# Designing a minibinder against methylamine utilization protein

The starting design is a helical minibinder of 65 residues, and the prediction finds no settled way for it to sit on its target, the methylamine utilization protein from Sphaerotilaceae.

Starting design: EPESFVDVMEEYVEEVFKNGGKDEEKYLKKLKEFAKNNEEELLEFDEEDFEFMFEMAKKEYEAQR

Target: MLATLAVLSAPLVHAAVWTVQVRDAGGAPVPDAVVAVELKGQPSKAAAGTAATMGQRDRQFQPQLLIVQTGTAVNFPNFDTVRHHVYSFSPTKRFELKLYAGTPVEPVVFDKAGVAQLGCNIHDRMSAHIVVVDTPLFGRADAQGEVRLDLPPGDHRVRLWAPRLGNAAPTAQPLTVAAGAPGVLKVELRD

Structure prediction before any mutation:
């Protein structure tokens, strides 16, 4: 049960929280879609020193989907009792973390926008994605294909990706946000 | 500058696609030999791991085209 208490103040008239619904061509919601919005005049890189974590626990990456801005340093702590090799062959970031004892391992910096698919030496077909965005605003859609984003009015561009696209790059499309009361914006994930 | 395993993987996958996929088994074997000869740590990967990694790298290459 989610109780929402609306903030009474009318802060900046430039932006409001919109619900972005990601649907496929058949109209079905797309869970775990990544929505990245280009906003002119706002930072598109992570602030210096920005860090994130993708751990390994119970022979799984946690989280299995991580969204970071370019410049983010990602740590890969190993919480399992076995040693791990973590690797990526994705053009966005090709790297490996060979045999590490103890945790944490030195972080990996993701400087190039795109999708990195990661694997590990455990034989469970364990994989994860790090989606690297060069946009100031981004989020991950929930089980209903929805993400809430604080969007100013205007003509923007949105990039979409979802795990079912595998290692394909995010695709871009226009996103027009009307002035006035926020509502729902529908976007289509194109395969 | 010494080649890393990840760089070697990228090179071998490129060669496979240049040759229309005909030499895949050859390059998978070369990859296993590179790992054996250059880094004892990579011996933690078994045969199925190398096959999985090679398939992963091939999918990455295809996605970029």
């Amino acid at each position: 049960m989610l109780a929402t208490l609306a903030v009474l103040s009318a802060p900046l008239v430039h932006a409001a929280v919109w619900t972005v619904q990601v649907r496929d061509a058949g109209g079905a919601p797309v869970p775990d879609a990544v929505v990245a919005v280009e906003l002119k005049g706002q930072p598109s890189k992570a602030a210096a020193g920005t860090a994130a974590t993708m751990g390994q626990r119970d022979r799984q990456f946690q989280p299995q989907l991580l969204i970071v801005q370019t410049g983010t340093a990602v740590n890969f702590p190993n919480f399992d009792t076995v040693r791990h090799h973590v690797y990526s062959f994705s053009p966005t970031k090709r790297f490996e973390l060979k045999l590490y004892a103890g945790t944490p391992v030195e972080p990996v910096v993701f400087d190039k926008a795109g999708v990195a698919q990661l694997g590990c030496n455990i034989h469970d077909r364990m994989s994860a994605h790090i989606v690297v965005v060069d946009t100031p605003l981004f989020g991950r859609a929930d089980a209903q294909g929805e993400v809430r984003l604080d969007l100013p009015p205007g003509d923007h561009r949105v990039r979409l990706w979802a795990p079912r696209l595998g290692n394909a790059a995010p695709t871009a499309q226009p996103l027009t946000v009307a002035a006035g009361a926020p509502g729902v914006l529908k976007v289509e994930l194109r395969d | 500058e010494p080649e890393s395993f990840v760089d070697v993987m990228e090179e071998y996958v490129e060669e496979v696609f240049k040759n229309g996929g005909k030499d895949e088994e050859k390059y998978l074997k070369k990859l296993k030999e590179f790992a054996k000869n250059n880094e004892e740590e990579l011996l933690e990967f078994d045969e199925e791991d190398f096959e999985f990694m090679f398939e992963m790298a091939k999918k990455e290459y295809e996605a970029q085209r």

All structures and binding changes described here are computational predictions, not experimental observations. Each round mutates the current lead, meaning the best design up to that point.

## Round 1

Four binder mutations come together: V to F at position 6 in helix 1, L to N at position 42 in helix 3, and D to Q at position 49 and M to V at position 53 in helix 4. None of the original residues has reliable contacts. Predicted affinity decreases, so the starting design stays. The variant's placement is also uncertain, and no single mutation can be blamed.

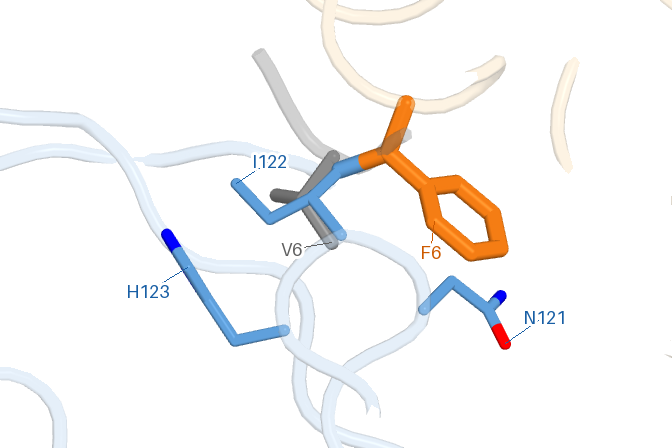
V to F at position 6 with target N121, I122 and H123, the old binder overlaid on the new pose (old side chain gray, new orange, target blue). Dashes in these pictures mark polar contacts in a single prediction; the discussion ignores those that don't recur across predictions.

## Round 2

D to Q at position 49 is tried alone, replacing an aspartate with no defined partner. The longer, neutral side chain is expected to hurt and is dropped. There is still no dependable pose to explain why.

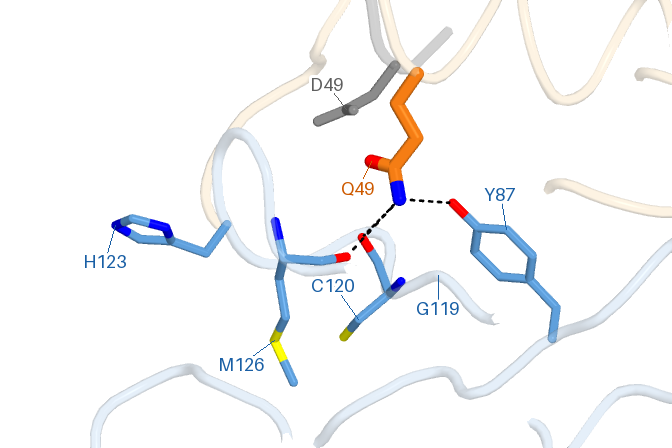
D to Q at position 49 with target Y87, C120, H123 and M126, the old binder overlaid on the new pose.

## Round 3

M to I at position 56 puts a branched side chain in helix 4, where the methionine's contacts are unresolved. Predicted affinity is lower, and methionine stays. The complex remains too uncertain to suggest a cause.

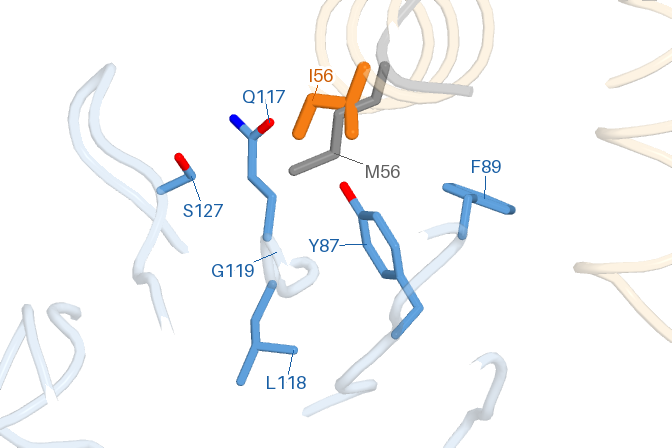
M to I at position 56, with target Y87, F89 and Q117.

## Round 4

F to L at position 5 replaces an aromatic residue of helix 1 that has no established contacts. Predicted affinity increases greatly, and this becomes the current lead. The binder now takes a defined position, although its L5 only grazes target H85 and E96. The gain may therefore come from removing a ring that obstructs docking.

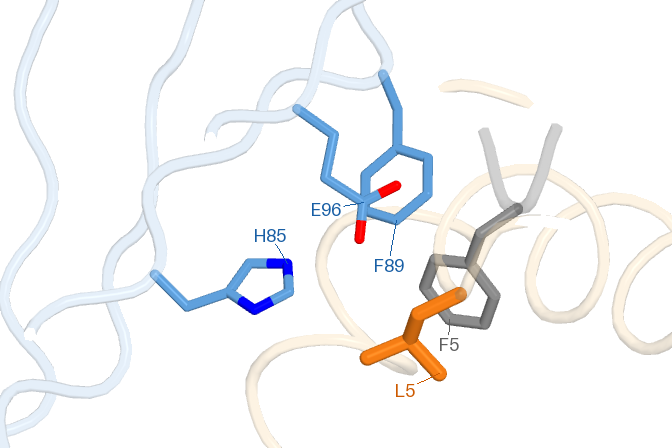
F to L at position 5, with target H85, F89 and E96.

## Round 5

Next door, the mutation is V to L at position 6. The valine rests against target F89, R94 and E96, and its backbone hydrogen bonds to E96. The variant is expected to be a stronger binder and is carried forward. Leucine keeps those neighbours and adds target F95, while the hydrogen bond and a contact between binder E39 and target K98 disappear. Its longer reach probably fills this patch better.

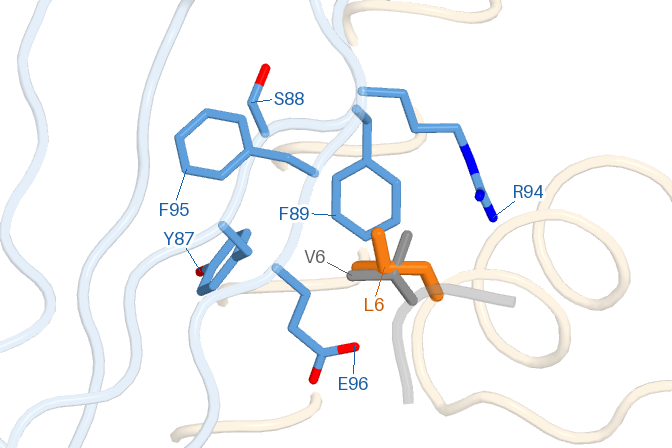
V to L at position 6, with target F89, R94, F95 and E96.

## Round 6

F to L at position 52 removes a helix 4 ring that lies against target R125 and M126. Predicted affinity decreases, leaving the current lead unchanged. Leucine merely brushes target Y87 and D124, and binder D46 loses contact with target H123. The smaller side chain seems unable to cover the same surface.

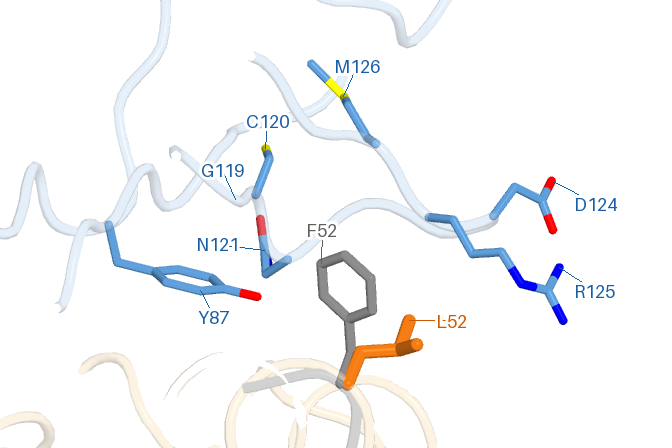
F to L at position 52, with target Y87, D124, R125 and M126.

## Round 7

F to H at position 52 swaps the same ring, on target R125 and M126, for a smaller, polar one. This is expected to hurt, so phenylalanine stays. Histidine still meets R125 and hydrogen bonds to the backbone of M126. Together with the leucine result, this suggests that a broad nonpolar face matters more here than an added hydrogen bond.

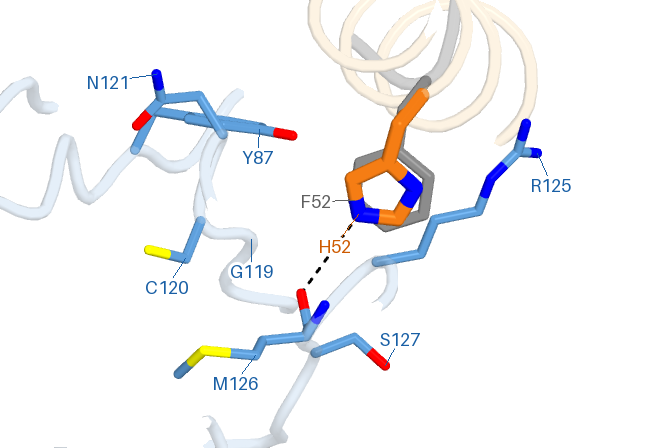
F to H at position 52, with target R125, M126 and S127.

## Round 8

D to S at position 49 shortens and neutralizes a side chain that touches target N121. Predicted affinity is lower, and the variant is set aside. Serine keeps that contact and hydrogen bonds to the N121 backbone, while binder F52 gains target S127. These added contacts do not explain the decline.

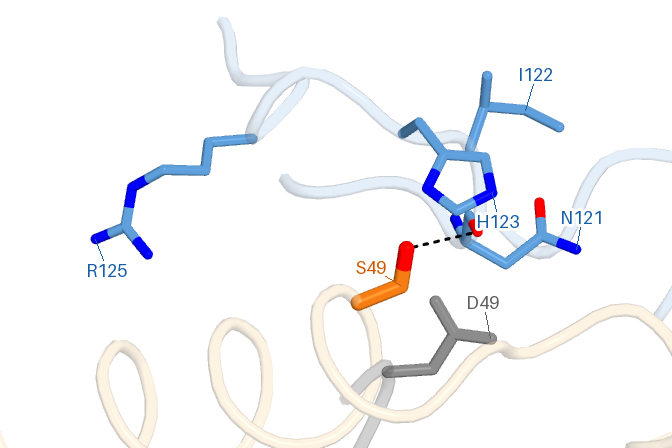
D to S at position 49, with target N121, H123 and R125.

## Round 9

E to M at position 10 replaces a helix 1 glutamate that leans on target F89 and forms a salt bridge with target R94. The result is expected to be a much weaker binder and is discarded. Methionine retains F89 but cannot pair with R94, which also loses contact with binder L6. A new salt bridge from binder D46 to target R125 apparently cannot compensate. The glutamate likely holds R94 against helix 1.

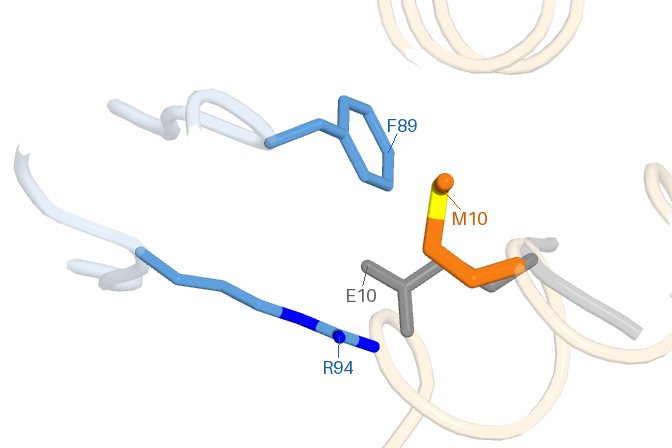
E to M at position 10, with target F89 and R94.

## Round 10

L to Y at position 5 changes the leucine that lightly touches target H85 and E96. Predicted affinity decreases sharply, and leucine stays. The binder can no longer be placed reliably, just as with phenylalanine here, which suggests that an aromatic ring does not fit.

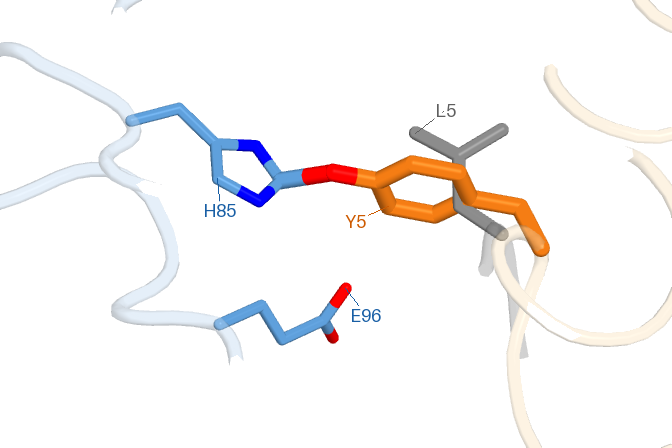
L to Y at position 5, with target H85 and E96.

## Round 11

A to V at position 57 enlarges a helix 4 residue that sits against target F89. Predicted affinity is far lower, so the current lead stands. The defined pose is lost, perhaps because a branched side chain keeps the helix from approaching F89 closely.

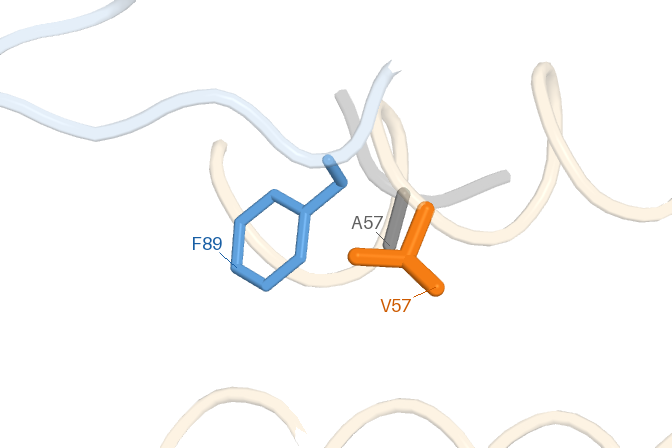
A to V at position 57, with target F89.

## Round 12

This round combines E to F at position 11 in helix 1, F to W at position 34 in helix 2, E to P at position 40 in helix 3, and D to S at position 49. Of the old residues, only D49 steadily touches the target, at N121. Predicted affinity increases, and all four mutations enter the current lead.

Serine again bonds to the target N121 backbone, while the other three make no lasting target contact. Binder E41 gains a salt bridge with target R83, and binder L42 reaches target H85 and L99. Binder F45 and M56 lose target H85 and L118, respectively. Since serine alone is predicted to hurt, the benefit probably depends on its companions, perhaps by repositioning helix 3, but none can be credited individually.

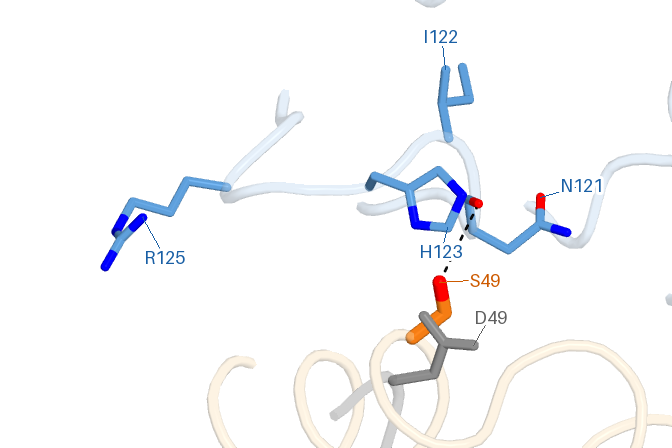
D to S at position 49, with target N121, I122, H123 and R125.

## Round 13

F to L at position 45 alters a helix 3 residue that rests on target L99. The mutation is expected to hurt and is not kept. Leucine contacts target H85 and N121 instead. Binder E44 gains a salt bridge with target R83, and binder A63 leaves target N167. The larger ring may be needed to cover the nonpolar L99.

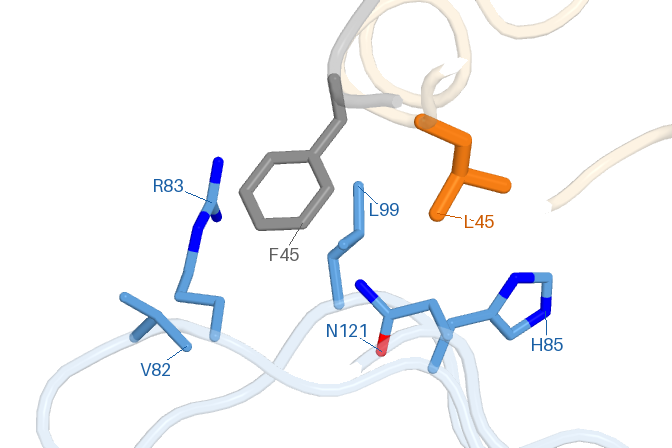
F to L at position 45, with target R83, H85, L99 and N121.

## Round 14

L to V at position 6 restores the original residue where leucine touches target F89, R94, F95 and E96. Predicted affinity decreases, so leucine remains. Valine loses F95, and binder E41, M53 and E60 lose target L99, H85 and P91, respectively. Gains include hydrogen bonds to target E96 from the valine backbone and binder S4. As in round 5, fuller packing appears to outweigh hydrogen bonding.

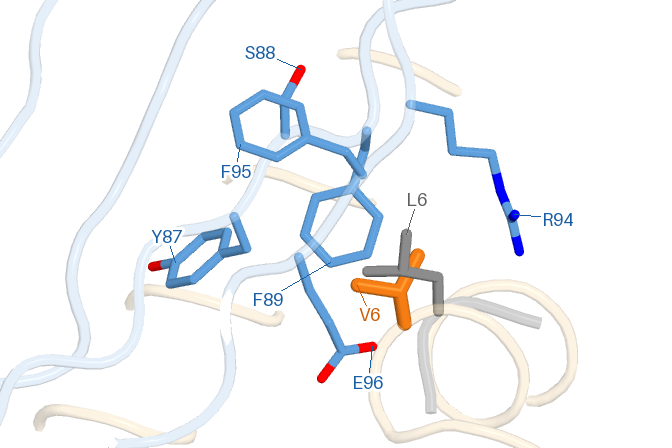
L to V at position 6, with target F89, R94, F95 and E96.

## Round 15

A to G at position 57 removes the methyl group that meets target F89. Predicted affinity is much lower, and alanine is retained. Glycine hardly reaches F89, and binder M53 loses target H85, though new contacts form with target G119, N121 and I122. Glycine may leave a gap and loosen the helix, whereas valine probably crowds the same spot.

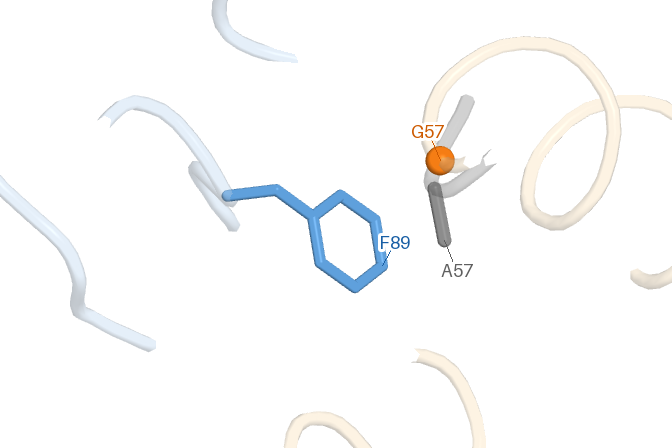
A to G at position 57, with target F89.

## The best design and what the target wants

The design from round 12 is the best overall, with far higher predicted affinity than the start. Its new residues are L5, L6, F11, W34, P40 and S49.

Final design: EPESLLDVMEFYVEEVFKNGGKDEEKYLKKLKEWAKNNEPELLEFDEESFEFMFEMAKKEYEAQR

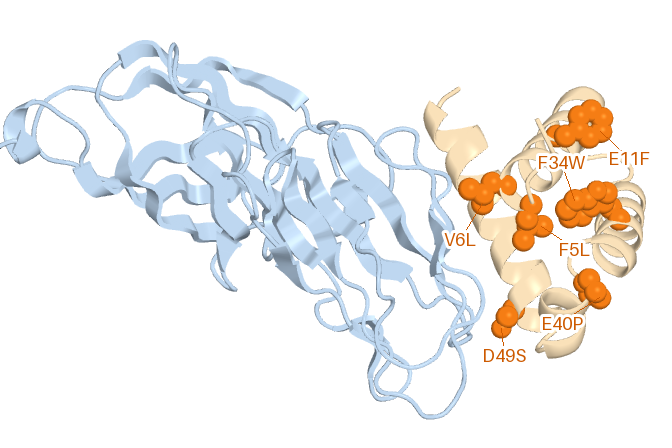
The final complex, with the target pale blue, the binder pale orange and the side chains that differ from the start as orange spheres.

The predictions favor close nonpolar packing around target F89, supplied by binder L6, M9, M53, M56 and A57, with M53 and M56 also covering target Y87. Position 6 does better with leucine's reach than with valine, and position 57 prefers alanine to either valine or glycine. Phenylalanine is favored at binder positions 45 and 52, against target L99 and R125, respectively.

Around this core, acidic binder residues meet basic target residues: D7 and E10 pair with R94, E39 with K98, and E41 with R83. Only E10 is tested among these, and its charge appears important. Binder E60 hydrogen bonds to target S90 and N167, also untested, and binder S49 is favored only as part of a combination.

The predictions argue against aromatic rings at binder position 5, resizing position 57, removing the acid at position 10, and giving up nonpolar coverage at positions 6, 45 or 52, even in exchange for a new polar contact.